Nanobody substitutions against Protein ninG

The target is Protein ninG, or possibly one domain of it: MKKALSKKLDKLWSDKVKEYGMCEYCHKTKNLNAHHFYSRSIRSVRWDIDNGFCLCVGCHVFSSSFSAHKTPAEFVEWAVEKRGIRWYKTVKERKNTVVKLTDDDYEEIALKLKQTTFDF

The starting nanobody, numbered sequentially along its chain: QVQLVESGGGLVQPGGSLRLSCVASGFTSDNDDMNWFRQAPGKEREFVAGVYYNTDKPYYADSVKGRFTVSRDDAKNTVYLQMNSLKPEDTGVYYCKRIRYGGGLGLWGQGTQVTVSS

In silico complex, binder last:
């Protein structure tokens, strides 16, 4: 049961992160992935939109000049430069928070991830 | 009503300059990445330049670095794109778009035509 809910939330989260519409680093619009800034194993931030980056496959995994996977220190430096220190401290605080998620929490997270935010 | 309105386009000779404006109304843009895209006939829209919402730092496509400058005036709810040393390949309709990481359907402006031709 919770495995199916986790897969549903992973999909919703990934789709929401990719609504950015381009790689946040190189600005390519194709082959986009949703990347977890702090590991997806950390339940307090696994489905947190602030813990996600929209990246092309090169900037996510493959590029040795810059990618989340091949140049992780450079990636973190860039991420803080892009989003700011307040964003970083906020996500870090959430990542360090112990959570015990109930079935109702899973459904509430799903509802929040399904919300359409009009950019007025 | 919530709108993004681009202006400042026109016909210019190669090597010339133009300054585009994007005025946001009905909302504040101080919390979102503000971006410029362009579209040439028969091509997909491509990213040109933007400014990060949290740090106010500009970022550019490689093809325009050193020639274009993006800036914001939050008091006027306006984003500017200064385009210098224009080339024929810069021709297209220029759009501004408001984007926030992790969501929100972005709004596009109507676009402003830039034509670089001798």

All structures and outcomes here are computed, not measured, and real binding may differ.

Round 1. Does p.Asp33Leu compromise binding?

Result: Yes, binding is predicted to suffer. A CDR1 carboxylate gives way to a hydrophobic side chain. Neither this variant nor the starting design docks convincingly, so contacts cannot explain the difference.

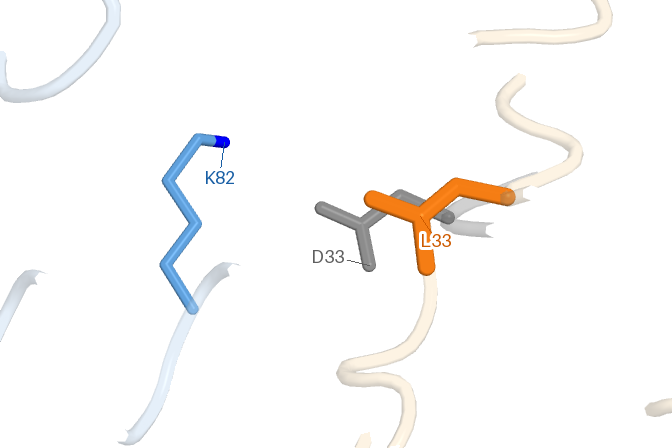
p.Asp33Leu near target Lys82, with the old binder laid onto the new pose; in close-ups the old side chain is gray, the new one orange and target residues blue. Throughout, dashed lines are the polar contacts of just the one model drawn; the text goes by what most predictions agree on, which may be fewer bonds.

Round 2. Does p.Tyr52Lys + p.Tyr101Phe + p.Leu105Phe hurt or help binding to the target?

Result: It hurts, in the prediction. CDR2 trades a ring for a positive charge, while CDR3 loses a hydroxyl and gains a ring. The pose remains uncertain, and the three effects cannot be separated.

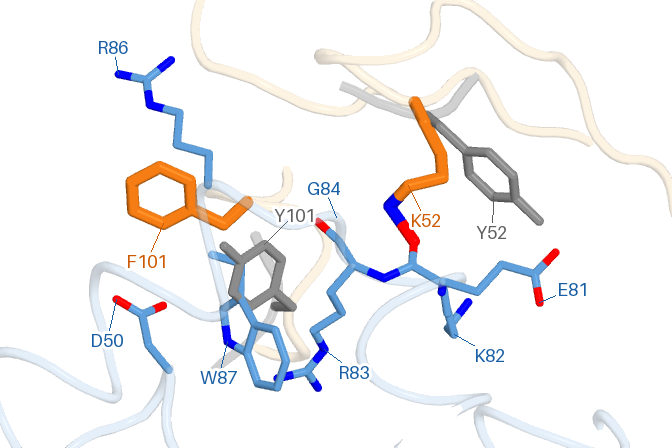
p.Tyr52Lys and p.Tyr101Phe near target Asp50, Lys82, Arg83 and Trp87, with the old binder laid onto the new pose.

Round 3. Suppose p.Asp33Leu + p.Gly106Pro were introduced. What would happen to binding?

Result: It would be expected to weaken. Adding a rigid proline in CDR3 does not rescue the CDR1 leucine, and no reliable pose emerges.

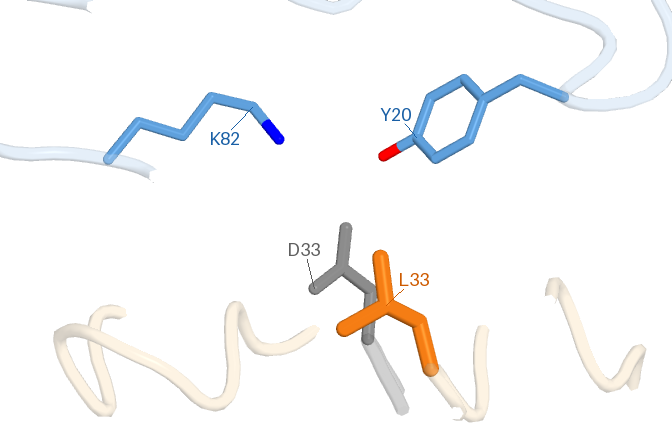
p.Asp33Leu near target Tyr20 and Lys82.

Round 4. With p.Gly102Tyr, does binding drop?

Result: Yes, predicted binding drops. A large ring replaces a flexible CDR3 glycine, but without a settled pose the cause is unclear.

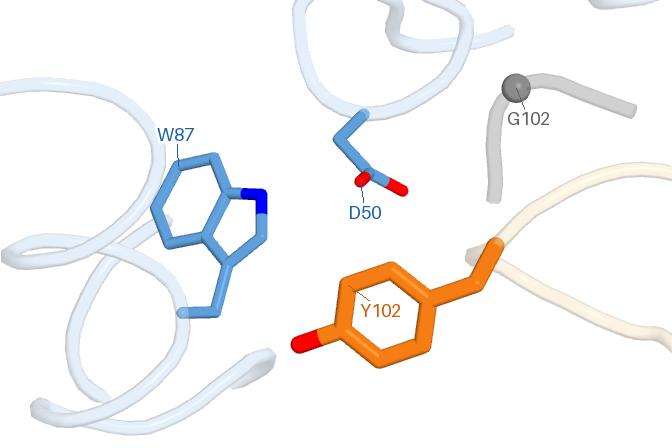
p.Gly102Tyr near target Asp50 and Trp87, with the old binder laid onto the new pose.

Round 5. Does p.Tyr52Val + p.Gly102Ser help or hurt?

Result: It is predicted to hurt. The CDR2 side chain shrinks and the CDR3 position gains a small polar one. Docking is still too uncertain to say which matters.

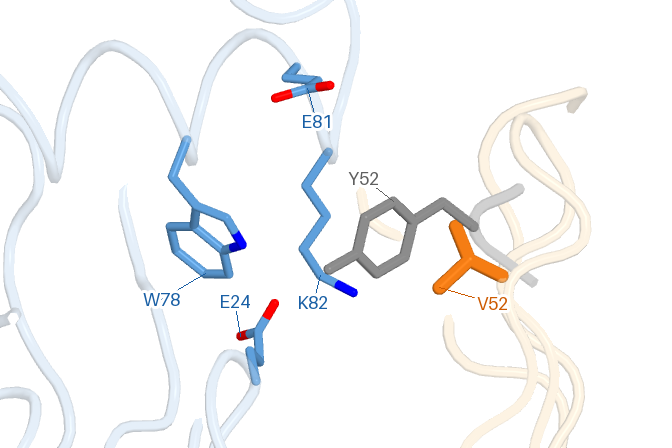
p.Tyr52Val near target Glu24, Trp78, Glu81 and Lys82.

Round 6. Is binding compromised by p.Asn35Trp + p.Gly103His?

Result: Yes, according to the prediction. Both substitutions add bulk, in CDR1 and CDR3 respectively, and there are no dependable contacts to interpret.

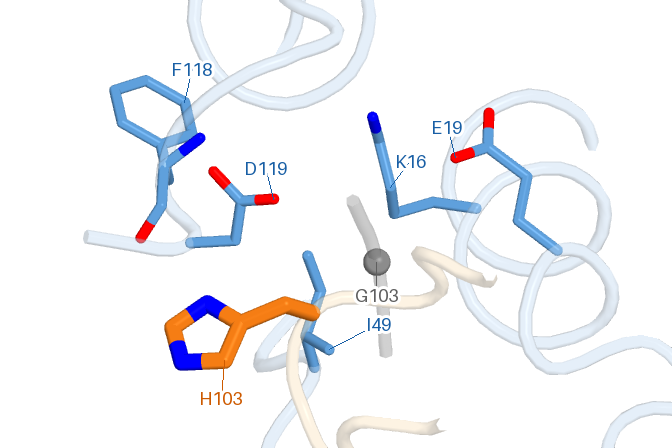
p.Gly103His near target Lys16, Glu19, Ile49, Phe118 and Asp119.

Round 7. Is p.Lys57Ser + p.Leu105Pro + p.Gly106Pro a help or a hindrance?

Result: A predicted hindrance. CDR2 loses a charge and consecutive prolines restrict CDR3, again without a credible pose. The starting sequence remains the best design so far.

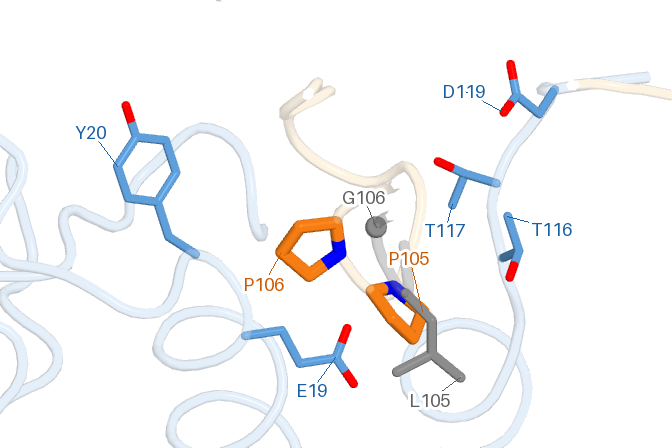
p.Leu105Pro and p.Gly106Pro near target Glu19, Tyr20, Thr117 and Asp119.

Round 8. What would p.Leu105His do to binding?

Result: It would likely improve, in the model. Where the leucine had no definable placement, the CDR3 histidine rests against target Glu19. A polar ring plausibly suits this acidic neighbour better than a purely hydrophobic group. The substitution is carried forward.

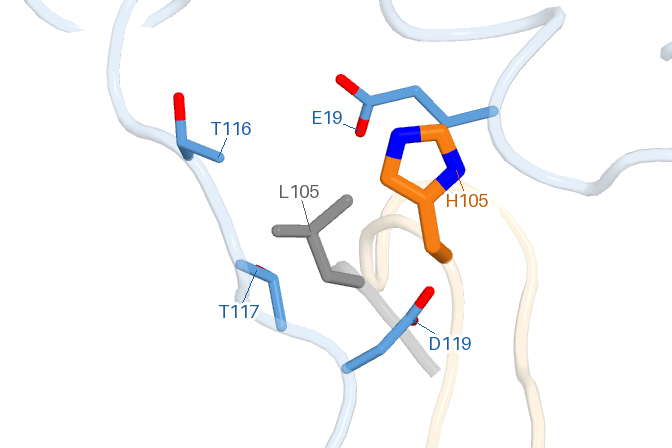
p.Leu105His near target Glu19, Thr116, Thr117 and Asp119.

Round 9. Does binding fall in the p.Asp32Tyr + p.Ile99Ser variant?

Result: No, it is predicted to climb. In CDR1, Asp32 had no persistent partner, whereas Tyr32 hydrogen-bonds to target Asp119 and the backbone of target Phe118. In CDR3, Ser99 keeps the isoleucine's packing against target Tyr20 and adds a hydrogen bond to its backbone.

Elsewhere, binder Phe37 meets target His27, binder Lys97 meets target Met22, and binder Thr55 bonds to the backbone of target Glu81. Either new hydroxyl could contribute to the gain, and both substitutions are kept.

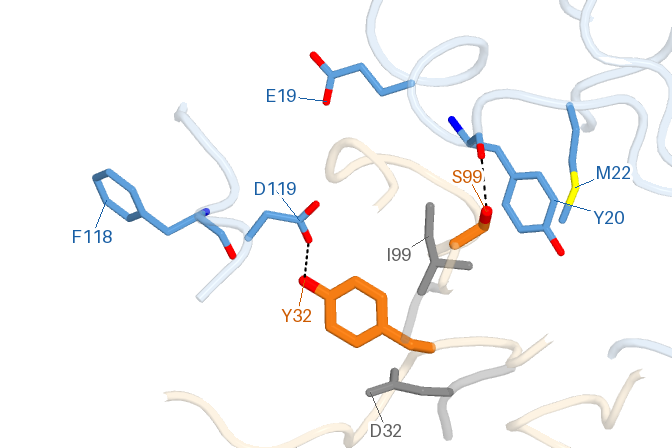
p.Asp32Tyr and p.Ile99Ser near target Tyr20, Met22, Phe118 and Asp119.

Round 10. Does p.Phe27Tyr + p.Tyr52His help or hurt?

Result: It hurts predicted binding badly. In CDR1, Phe27 lay against target Phe120, but Tyr27 finds no lasting contact. In CDR2, His52 still packs on target Lys82 and now hydrogen-bonds to it, but loses the tyrosine's bond to target Trp78, perhaps through shorter reach.

The three secondary contacts gained in round 9 also vanish, as binder Phe37 turns to target Thr29 and binder Lys97 to the backbone of target Tyr20. Neither substitution can be blamed alone.

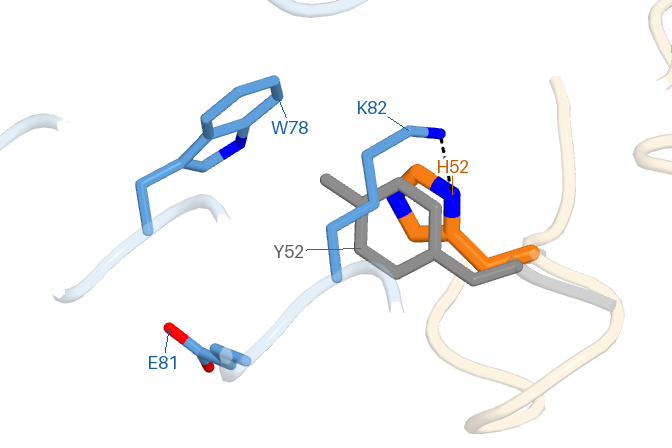
p.Tyr52His near target Trp78, Glu81 and Lys82.

Round 11. Does p.Asn31Asp + p.Tyr53Phe + p.Gly106Ser compromise binding?

Result: It doesn't; it strengthens predicted binding. Positions 31 in CDR1 and 53 in CDR2 have no steady hold on the target before or after. In CDR3, Gly106 grazed target Glu19, and Ser106 also brushes target Tyr20 and Gly21. Binder Tyr101 loses a hydrogen bond to target Asp50. These contacts do not account for the gain, but all three substitutions join the best design so far.

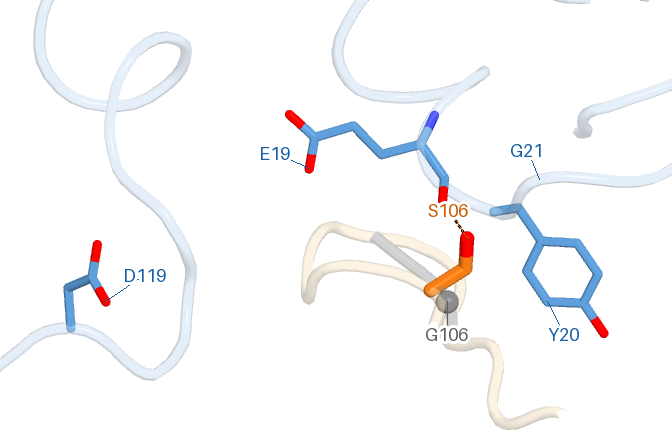
p.Gly106Ser near target Glu19, Tyr20, Gly21 and Asp119.

Round 12. Does p.Gly103Lys hurt or help the binder?

Result: It hurts, and the predicted loss is large. The CDR3 glycine lightly touched target Lys16, Glu19 and Thr117. The lysine only skims target Thr117 and Phe120, forming no salt bridge. The loop may need glycine's compactness or flexibility here, which would also fit the earlier histidine variant.

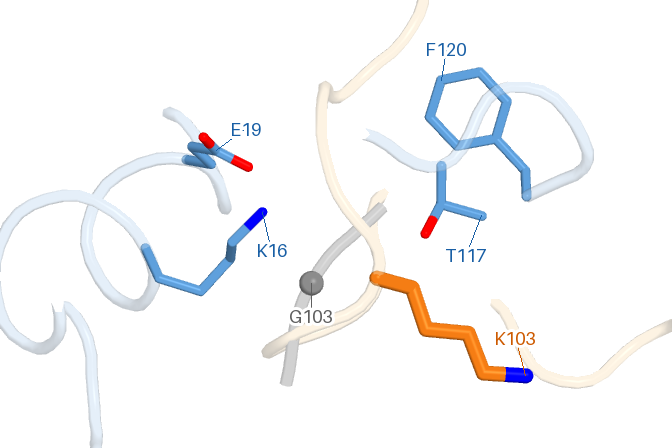
p.Gly103Lys near target Lys16, Glu19, Thr117 and Phe120.

Round 13. Suppose the binder carried p.Asn35Met + p.Thr55Arg. How would binding respond?

Result: It would be expected to weaken sharply. In CDR1, Met35 retains the asparagine's contact with target Met22 and also reaches target His27. In CDR2, Arg55 packs against target Glu81 and Lys82 and forms a salt bridge with the glutamate, but gives up the threonine's hydrogen bonds to both backbones.

Binder Tyr52 switches its bond from target Trp78 to His27, and binder Tyr101 leaves target Trp87 while bonding to Asp50. The new charge pair may be a poor exchange for backbone bonds, though the methionine could also be responsible.

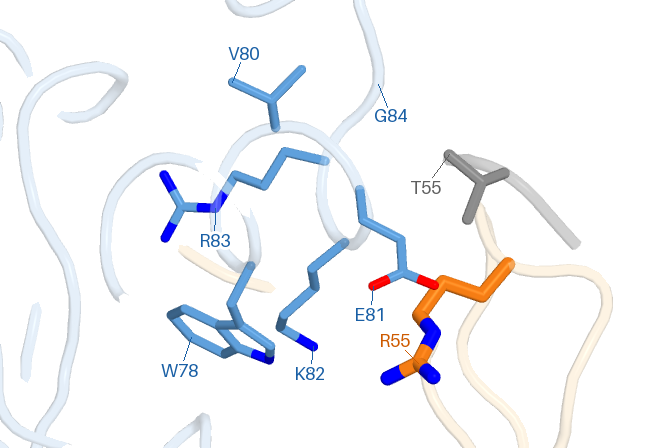
p.Thr55Arg near target Trp78, Glu81, Lys82 and Arg83.

Round 14. Does binding to the target drop with p.Gly102Phe?

Result: Yes, it drops steeply in the prediction. The CDR3 glycine just reached target Ile49 and Thr117. The phenylalanine packs against target Asp50, Arg83 and Trp87, and the pose shifts.

Binder Asp31 gains a salt bridge to target Arg86, binder Phe47 meets target Met22, and binder Tyr52 bonds to the backbone of target Glu24. However, binder Tyr52, Asn54 and Thr55 lose their respective hydrogen bonds to target Trp78 and the backbones of Arg83 and Glu81. The ring appears to gain packing at CDR2's expense. Tyrosine and serine here also appeared in poorer designs, suggesting a preference for glycine.

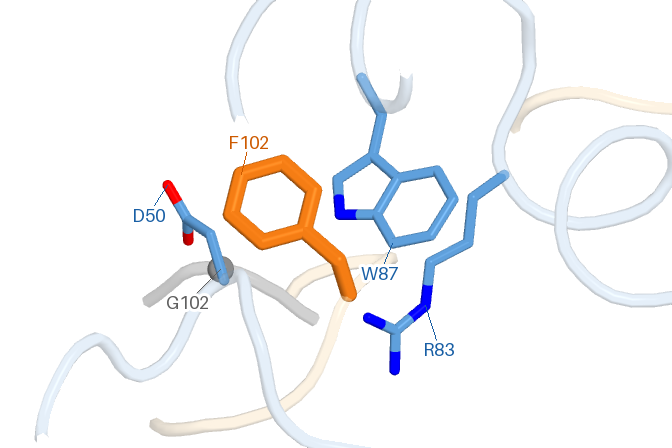
p.Gly102Phe near target Asp50, Arg83 and Trp87, with the old binder laid onto the new pose.

Round 15. Does p.Tyr59Trp help or hurt?

Result: It hurts modelled binding. The CDR2 tyrosine lay against target His27, while the tryptophan lies against target Trp78. Binder Lys57 gains a salt bridge with target Glu81, but the hydrogen bonds from binder Tyr52 to target Trp78 and from binder Thr55 to the target Glu81 backbone disappear. The larger ring probably disturbs its neighbours.

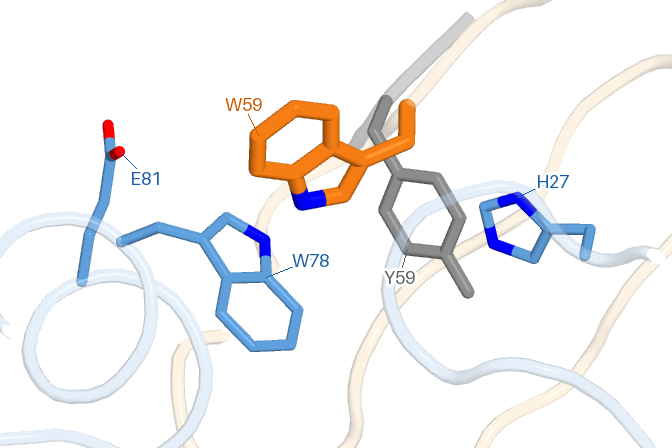
p.Tyr59Trp near target His27, Trp78 and Glu81.

Round 16. Would p.Ser99Val compromise binding?

Result: Yes, predicted binding is severely compromised. Valine still packs against target Tyr20 but has no hydroxyl to bond with its backbone. Binder Asp33 also loses its packing on target Tyr20, binder Lys97 leaves target Met22, and binder Thr55 loses its bond to the target Lys82 backbone. Since isoleucine likewise offered only packing, the serine's hydrogen bond seems to help seat CDR3.

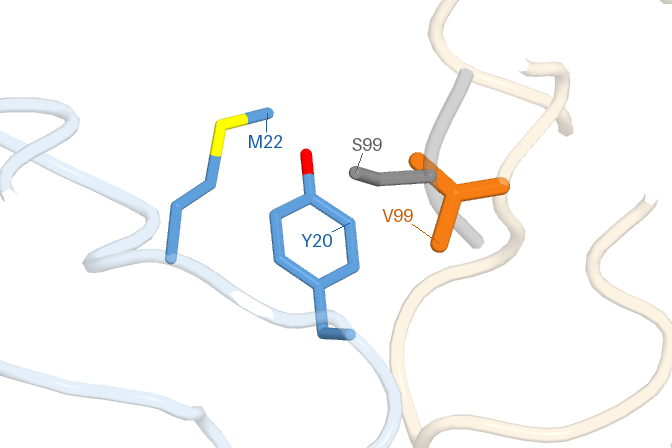
p.Ser99Val near target Tyr20 and Met22.

Round 17. Does p.Lys57Ser + p.Gly103Lys hurt or help binding?

Result: It is predicted to hurt greatly. In CDR2, Ser57 loses the lysine's packing against target Glu81. In CDR3, Lys103 keeps only a glancing contact with target Thr117, leaving Lys16 and Glu19. Binder Val2 gains contact with target Phe120, but binder Thr55 loses its bond to the target Lys82 backbone and binder Tyr101 leaves target Trp87. Lys103 was very costly alone, so the serine's share is unknown.

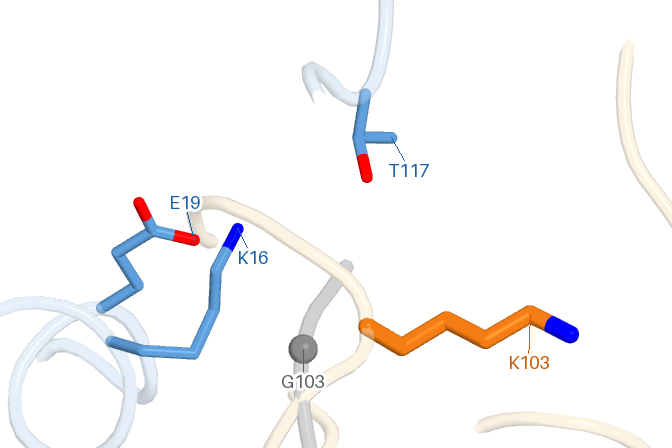
p.Gly103Lys near target Lys16, Glu19 and Thr117.

The best design overall comes from round 11 and carries p.Asn31Asp + p.Asp32Tyr + p.Tyr53Phe + p.Ile99Ser + p.Leu105His + p.Gly106Ser. It is predicted to bind far better than the start, with moderate confidence in its interface.

Its sequence is: QVQLVESGGGLVQPGGSLRLSCVASGFTSDDYDMNWFRQAPGKEREFVAGVYFNTDKPYYADSVKGRFTVSRDDAKNTVYLQMNSLKPEDTGVYYCKRSRYGGGHSLWGQGTQVTVSS

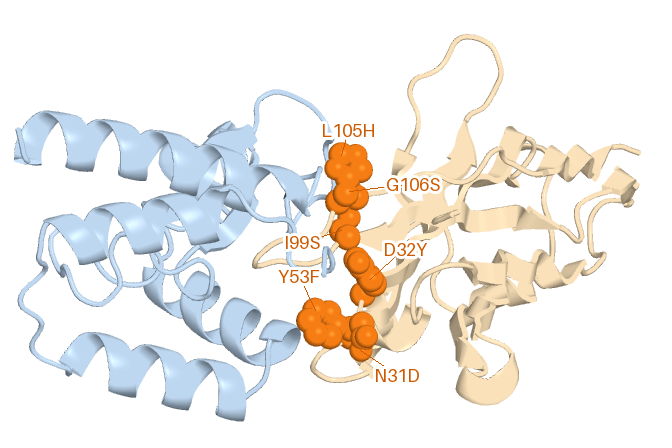
The whole final complex, with the target pale blue, the binder pale orange and side chains that differ from the start as orange spheres.

What does this target want from a binder? Around target Tyr20, the predictions favor polar side chains that both pack and hydrogen-bond: binder Ser99 and Asp33, the latter also forming a salt bridge with target Lys82. Target Met22 is covered by binder Asn35, Phe37 and Lys97, and target His27 by the aromatic rings of binder Phe37, Phe47 and Tyr59.

Along the helix bearing target Trp78 through Arg83, they favor hydrogen bonds from CDR2. Binder Tyr52 reaches target Trp78, while the short, polar binder Asn54 and Thr55 engage the backbone. Binder Lys57 packs on target Glu81, and the ring of binder Tyr101 on target Asp50, Arg83 and Trp87. Histidine is favored over leucine at binder position 105, although it is not among the final design's main contacts.

The predictions argue against replacing binder Gly102 or Gly103, putting a hydrophobic side chain at 33 or 99, or enlarging 59. Added salt bridges and packing did not compensate in variants that lost the CDR2 hydrogen bonds.